Side-chain changes in a minibinder against ribonuclease P protein

The starting design was a 78-residue minibinder of three helices, which sat with its first two helices against the ribonuclease P protein component from Actinomycetes. All structures and binding outcomes described here came from computation, and none was measured.

Target sequence: MLPAAHRMRDGDAFRTTIRYGAKAVQSDLVVHLSDASTPTDTTSVGFVVSKAVGNAVVRNRVKRRLRHAVVAPLSDLSTGHRLVIRALATSADSTYSQLEQEIAAGLGKAHEKLRR

Starting design: SHAGESPAERLERLLEWASMYMEFMGSDDLDSLRSFLLQLVRDDAIEATGGREPPDEAAVRADADATLETYLERERAQ

The two are predicted to dock like this:
Amino acid sequence: MLPAAHRMRDGDAFRTTIRYGAKAVQSDLVVHLSDASTPTDTTSVGFVVSKAVGNAVVRNRVKRRLRHAVVAPLSDLSTGHRLVIRALATSADSTYSQLEQEIAAGLGKAHEKLRR
Amino acid sequence: SHAGESPAERLERLLEWASMYMEFMGSDDLDSLRSFLLQLVRDDAIEATGGREPPDEAAVRADADATLETYLERERAQ
């Protein structure tokens, strides 16, 4: 369960994170990661579920599962980031364990790219 | 960079962005979508010159409006 304080609400943050952020593609999702304005800012997290995943009911279910699956991987990341997770067409068929593992792996790869 | 991107490939990319933005916002606020597309197209124009020239704002606006019109046409077709 992702706390409300982590919810990304800013459209410009969303655009710049996806467009200019570090990108790590996984089997069922893509991780986009960028730096927030201040290193001590609470990391903001946004979710996008592709229309290829299904109807609104299916997409809302996938988004809810991602909100839960992000919590443990996010706790291993320092503050001061912007994170967008984009679900791919196959994500509705993925297990919770697969989604969590992919987020953790994607965050690790994207974070390495940012530090370079 | 998007060098070698055909006009059709570029349009599909912009339409994907429009769809992603609307999913992120969770609403059908078309003024907000238009502003988002305008920024996206402006970013493309600025990157095309490496930031050395200001974008042609009339061309940017026309491009964003045409993209929005195409997006809406496809949404109605679904």
């Amino acid at each position: 369960m992702l706390p409300a304080a982590h919810r990304m609400r800013d459209g410009d943050a969303f655009r710049t994170t996806i467009r200019y952020g570090a990108k790590a593609v996984q089997s069922d999702l893509v991780v986009h990661l960028s730096d927030a304005s201040t290193p001590t800012d609470t990391t903001s997290v946004g979710f996008v579920v592709s229309k290829a995943v299904g109807n609104a009911v299916v997409r809302n279910r996938v988004k809810r599962r991602l909100r839960h699956a992000v919590v443990a991987p996010l706790s291993d990341l320092s503050t001061g980031h912007r994170l967008v997770i984009r679900a791919l067409a196959t994500s509705a068929d993925s297990t919770y364990s697969q989604l969590e593992q992919e987020i953790a792996a994607g965050l690790g790869k994207a974070h390495e790219k940012l530090r370079r | 960079s998007h060098a070698g991107e055909s006009p059709a490939e570029r349009l599909e990319r912009l339409l994907e962005w429009a769809s992603m933005y609307m999913e992120f916002m969770g609403s059908d606020d078309l003024d907000s979508l238009r502003s988002f597309l305008l920024q996206l197209v402006r970013d493309d124009a600025i990157e095309a010159t490496g930031g050395r020239e200001p974008p042609d704002e009339a061309a940017v606006r026309a491009d964003a409006d045409a993209t929005l019109e195409t997006y809406l046409e496809r949404e109605r077709a679904q």

On binder helix 1, W17 lay against target I18 and R19, M20 against target V48, and F24 among target M8, R9, D10 and F14. Helix 2 presented the acidic D43, D44 and E47 to a target helix bearing R15, R19 and Y20. Each trial mutated the best binder so far, called the reference, which at first was the starting design.

Trial 1, Y21N/F24I, was far inferior to the reference by the score. On helix 1, Y21 had grazed target G11 and F14, while F24 had fitted between that same F14 and the target's M8 loop. With both rings replaced, the binder could not be placed reliably. Lost nonpolar surface is a plausible cause, though neither mutation was tested alone.

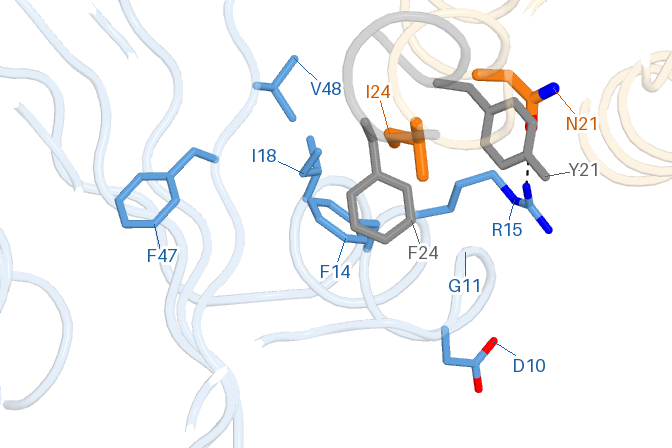
Y21N and F24I near target D10, G11, F14 and V48, with old side chains in gray, new ones in orange and target residues in blue. In every panel, a dashed line is a polar contact in that particular model; a bond that most other predictions lack is treated as absent in the text.

Trial 2 made F24D/E47G, and the score rated it far inferior. Aspartate put a charge where the ring had met target F14 and the acidic D10. Glycine removed the side chain that had formed a salt bridge with target R19 and a hydrogen bond with target Y20, and it also tends to destabilize helices. No dependable pose emerged.

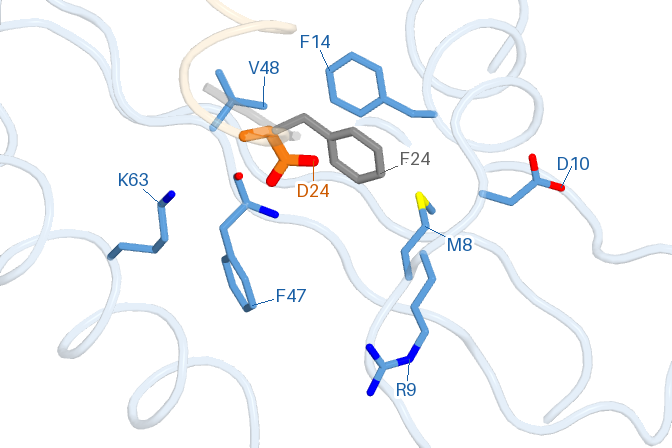
F24D, laid onto the earlier pose, near target M8, R9, D10 and F14.

D43N, in trial 3, was inferior by the score. D43 on helix 2 had paired with target R15 and R19, and the variant's placement was uncertain. Asparagine keeps nearly the shape of aspartate without its charge, so the charge probably mattered beside these arginines.

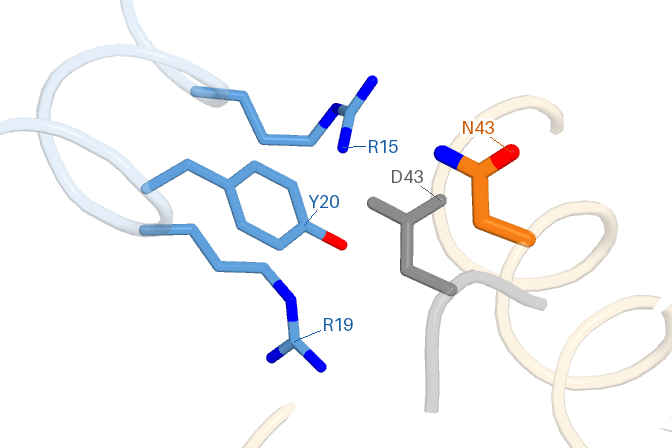
D43N beside target R15, R19 and Y20.

Trial 4, E75W, scored about level with the reference and was not kept. E75 on helix 3 had formed a salt bridge with target K51, whereas tryptophan found no lasting partner. That ion pair apparently contributed little.

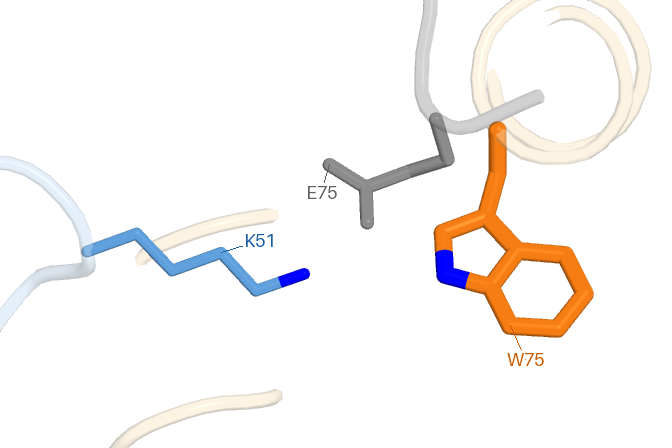
E75W with target K51.

In trial 5, E23R/L40R proved far inferior by the score. E23 on helix 1 had paired with target R59, and L40 on helix 2 had rested against target R19. Both mutations put a positive charge where the binder had faced an arginine, so repulsion may explain why no convincing complex was predicted.

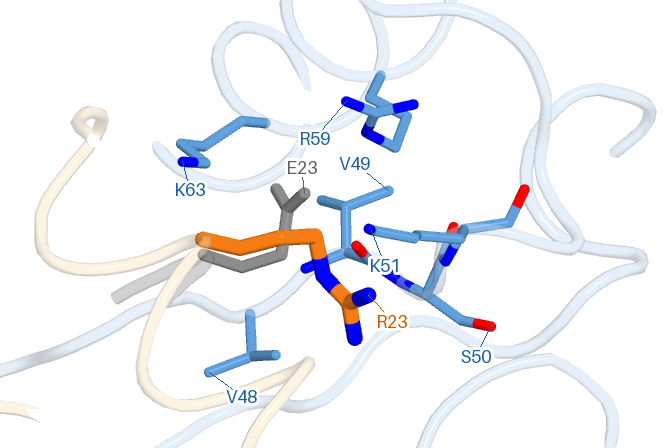
E23R, overlaid on the earlier pose, near target V49, K51, R59 and K63.

Trial 6 introduced F24Y/E47D and was inferior by the score. Y24 kept contact with target F14 and hydrogen-bonded to the backbone of target M8, but no longer lay snugly along that loop. The shorter D47 still paired with target R19 but lost the bond to target Y20. Either loss could have outweighed the contacts that binder W17 and M20 gained.

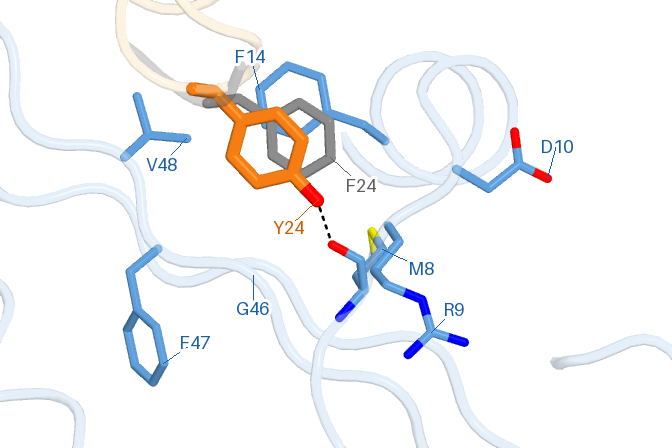
F24Y among target M8, R9, D10 and F14.

The score was essentially unchanged by F24V/D44F in trial 7, and the reference stayed. V24 retained only target F14, while F44 lay against target R19 in place of a salt bridge. Binder M20 newly reached target F14, and binder M25 met target R7 and R9, perhaps in compensation. Neither a ring at 24 nor an acid at 44 was indispensable in this combination.

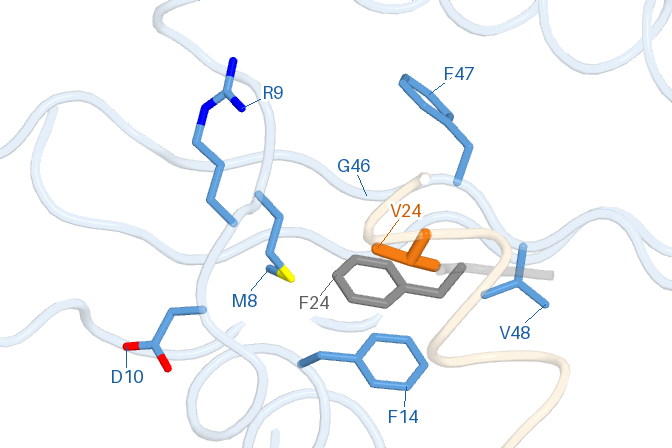
F24V among target M8, R9, D10 and F14.

Trial 8, M20N/E23Y, came out far inferior by the score. It made the binder's nonpolar partner for target V48 polar, and replaced the acid facing target R59 with a bulky ring. The binding arrangement became uncertain, suggesting that this stretch of helix 1 helped seat the binder.

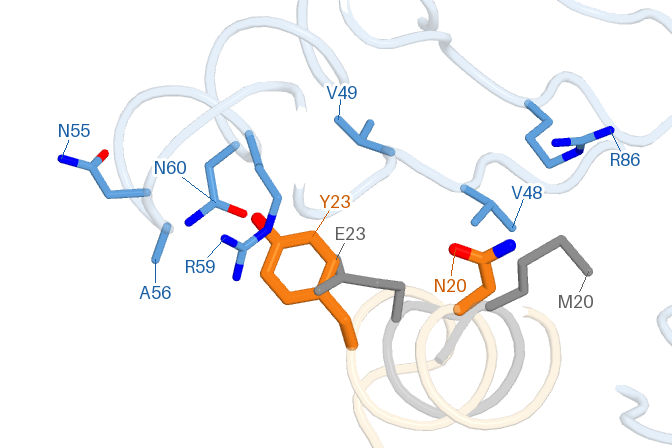
M20N and E23Y, laid onto the earlier pose, near target V48, V49, R59 and R86.

Trial 9, E23D, was superior by the score and became the reference. The shorter acid gave up target R59, settled against target V49 and hydrogen-bonded to its backbone. It also made a salt bridge and a backbone hydrogen bond with target K63. The same charge on a shorter side chain seemingly fitted this site better, even though binder D43 lost its salt bridge to target R19.

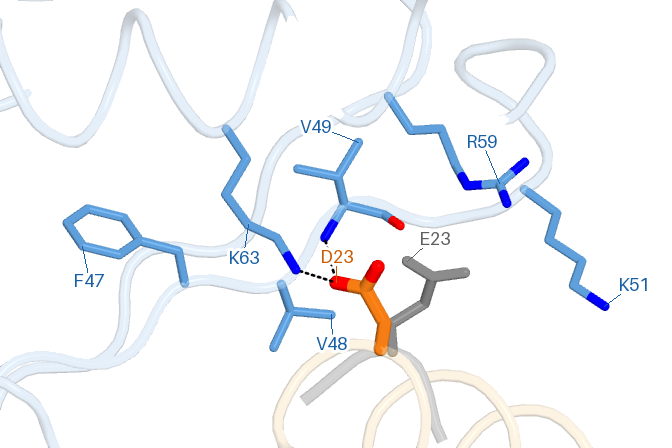
E23D with target V48, V49, R59 and K63.

With D43L/E47R, trial 10 was far inferior by the score. D43 had paired with target R15, and E47 had engaged target R19 and Y20. Removing one negative charge and reversing another left no trustworthy pose, presumably because helix 2 no longer complemented this basic patch.

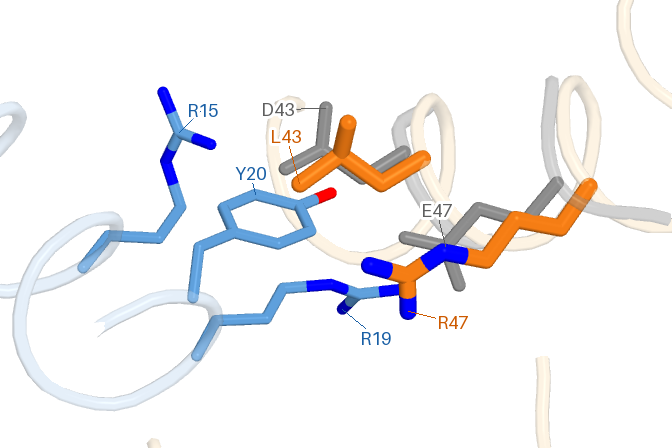
D43L and E47R, overlaid on the earlier pose, beside target R15, R19 and Y20.

The score judged trial 11, D23S/F36L, inferior. Serine preserved the hydrogen bonds to target V49 and K63 but could not form the salt bridge. On helix 2, F36 had touched target F14 and R15, while leucine reached only the arginine. The missing charge, the smaller nonpolar surface or both may have been responsible.

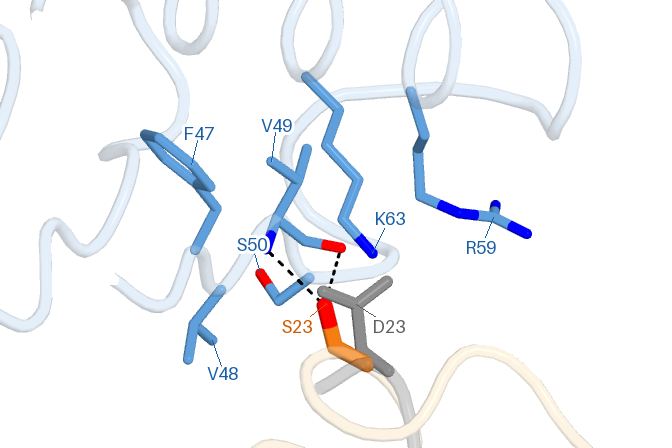
D23S with target V48, V49, S50 and K63.

Trial 12 combined E47K/Q78E and was far inferior by the score. K47 lost hold of target R19 and Y20, as might be expected of a lysine facing an arginine. At the binder's C-terminus, E78 turned a hydrogen bond with target K51 into a salt bridge, which did not rescue the design.

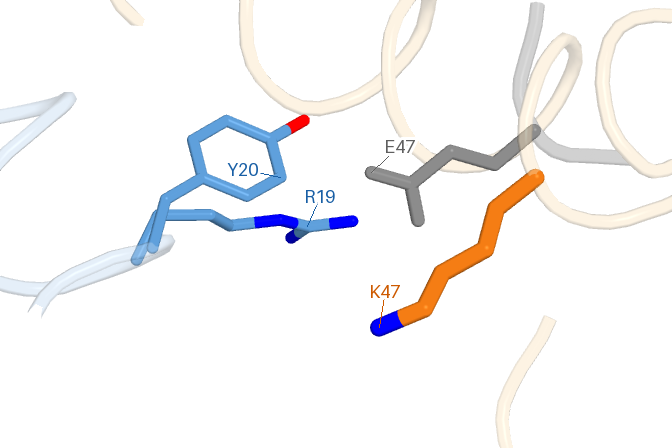
E47K beside target R19 and Y20.

Trial 13 tested E47Y alone, with a far inferior result by the score. Tyrosine made no persistent contact where glutamate had held target R19 and Y20. On helix 1, W17 also lost target R15 and R19, and D23 no longer rested against target V49. A neutral replacement was thus enough to do harm, suggesting that the glutamate helped position the whole binder.

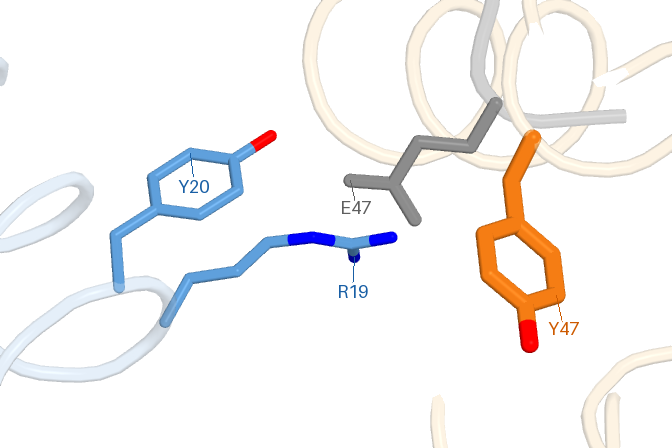
E47Y beside target R19 and Y20.

F24W/L40A, in trial 14, was superior by the score, and both mutations were carried forward. Tryptophan kept the phenylalanine's contacts with target M8, R9, D10, F14 and G46 and extended to G11. A40 traded the leucine's contact with target R15 for a backbone hydrogen bond with target R19. Binder E16 and M20 also gained target R86. The broader ring may have filled its site more fully while alanine let helix 2 settle, but their effects were not separated.

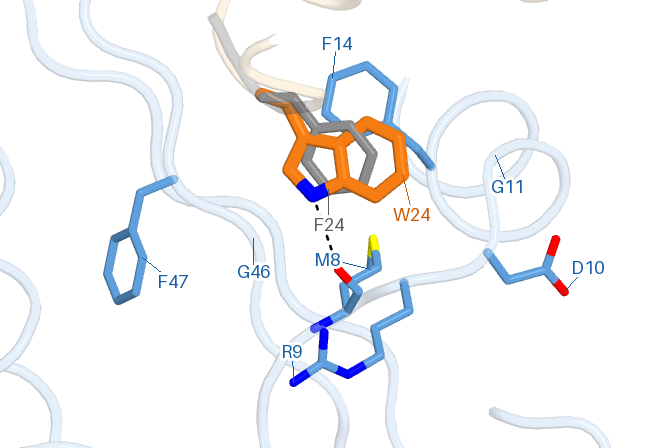
F24W among target M8, R9, D10, G11, F14 and G46.

Trial 15, E16L/D44N, was far inferior by the score. The mutations removed the acids paired with target R86 and R19, respectively, and the binder had no well-defined placement. Since D44 had been replaced without net cost in trial 7, E16L is a tempting suspect, but the substitution and background differed there.

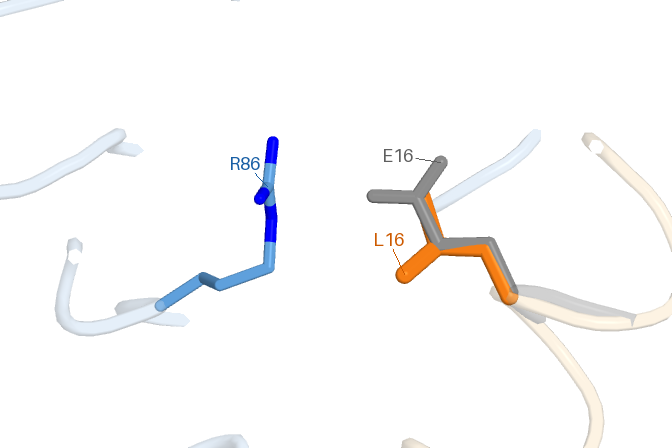
E16L, laid onto the earlier pose, with target R86.

In trial 16, W24Y/Q39E gave a far inferior score. Y24 hydrogen-bonded to the backbone of target M8, R9 and D10 but lost the tryptophan's reach to target G11 and G46. E39 lay against target R15 as glutamine had, without forming a salt bridge. As in trial 6, added hydrogen bonds may have been a poor exchange for close packing, though the second mutation could have contributed.

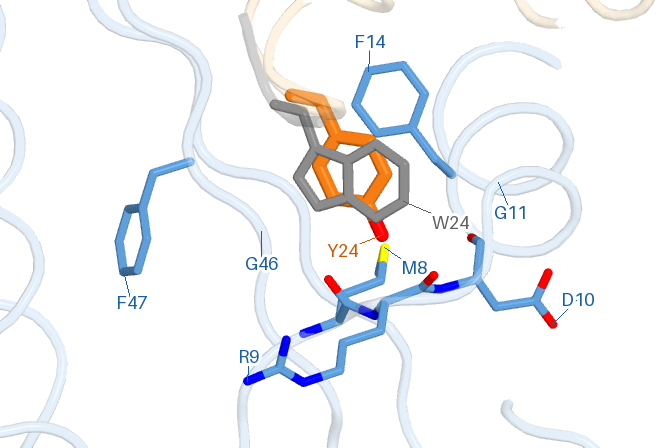
W24Y among target M8, R9, D10, G11, F14 and G46.

Trial 17 made M20F/Q78H and was far inferior by the score. The flexible M20 had fitted among target I18, V48 and R86. Phenylalanine instead met target F14, G46, F47 and V48, the pose shifted, and binder E16 lost its salt bridge to target R86. H78 gave up only a glancing contact with target K51, so the rigid ring at 20 seems the likelier cause.

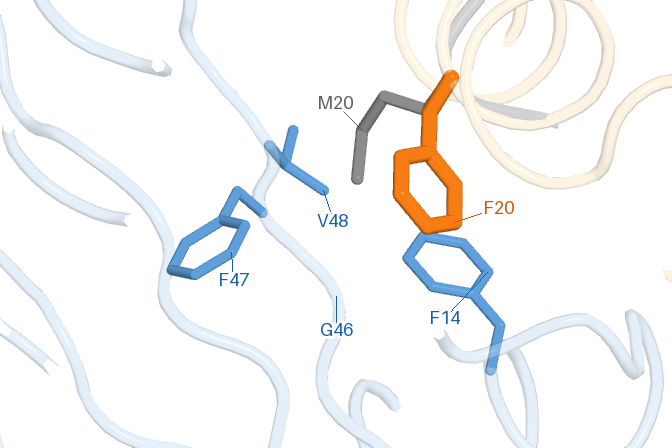
M20F, with the old binder laid onto the new pose, near target F14, G46, F47 and V48.

R13W/D23Y left trial 18 far inferior by the score. R13 on helix 1 had sat near the like charge of target R19, and D23 had nestled against target V49, bonded to its backbone. With large rings at both positions, the prediction did not settle on a complex. Crowding may have outweighed any relief of repulsion.

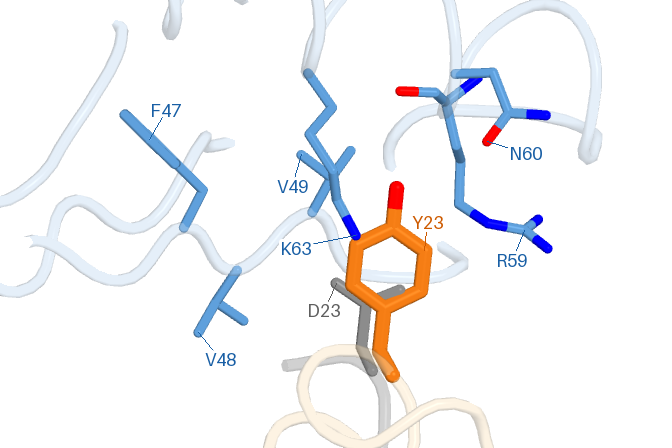
D23Y, overlaid on the earlier pose, near target V48, V49, R59 and K63.

Trial 19, Q39G/A66G, was superior by the score and was kept. Q39 on helix 2 had leaned on target R15, which glycine only brushed, and position 66 on helix 3 had no stable target contact before or after. Binder D23 gained target S50, while W24 lost target D10 and E75 lost its salt bridge to target K51. These contacts do not explain the improvement.

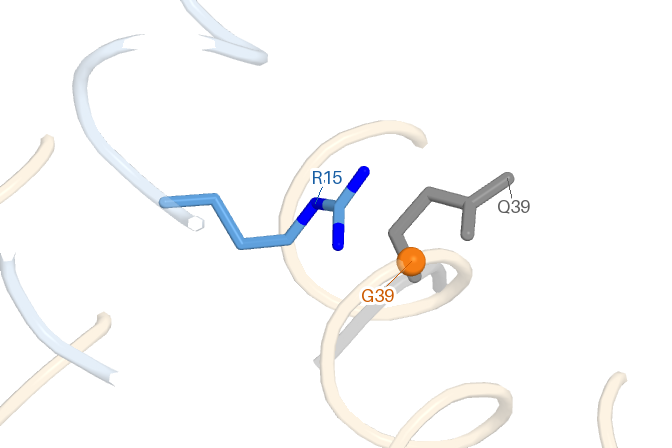
Q39G with target R15.

This design, carrying E23D/F24W/Q39G/L40A/A66G, was the best overall. It was far superior to the start by the score, and its interface was predicted with confidence.

Final design: SHAGESPAERLERLLEWASMYMDWMGSDDLDSLRSFLLGAVRDDAIEATGGREPPDEAAVRADADGTLETYLERERAQ

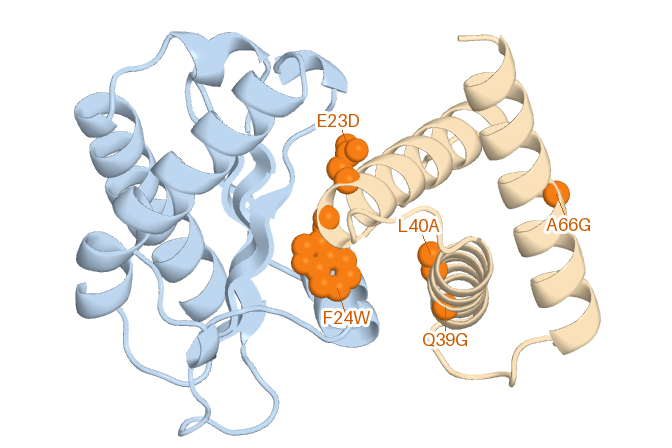
The final complex, with the target in pale blue, the binder in pale orange and the side chains changed from the start as orange spheres.

Against this target, the predictions favored a nonpolar patch on helix 1 flanked by acids. The patch comprised W17 against target I18 and R19, a flexible methionine at 20 against target V48, and a nonpolar side chain at 24, tryptophan in the best design, between the target's M8 loop and F14. Beside it, a short aspartate at 23 suited target V49, and E16 paired with target R86. On helix 2, the predictions favored acids facing target R15 and R19, most clearly E47 and D43 and less certainly D44, and they accommodated small residues at 39 and 40. Contacts with target K51 appeared to matter little. The changes to avoid, mostly inferred from paired mutations, were loss of the acid at 43 or 47, positive charges facing the target's arginines, bulky rings at 20 or 23, and aspartate or tyrosine at 24.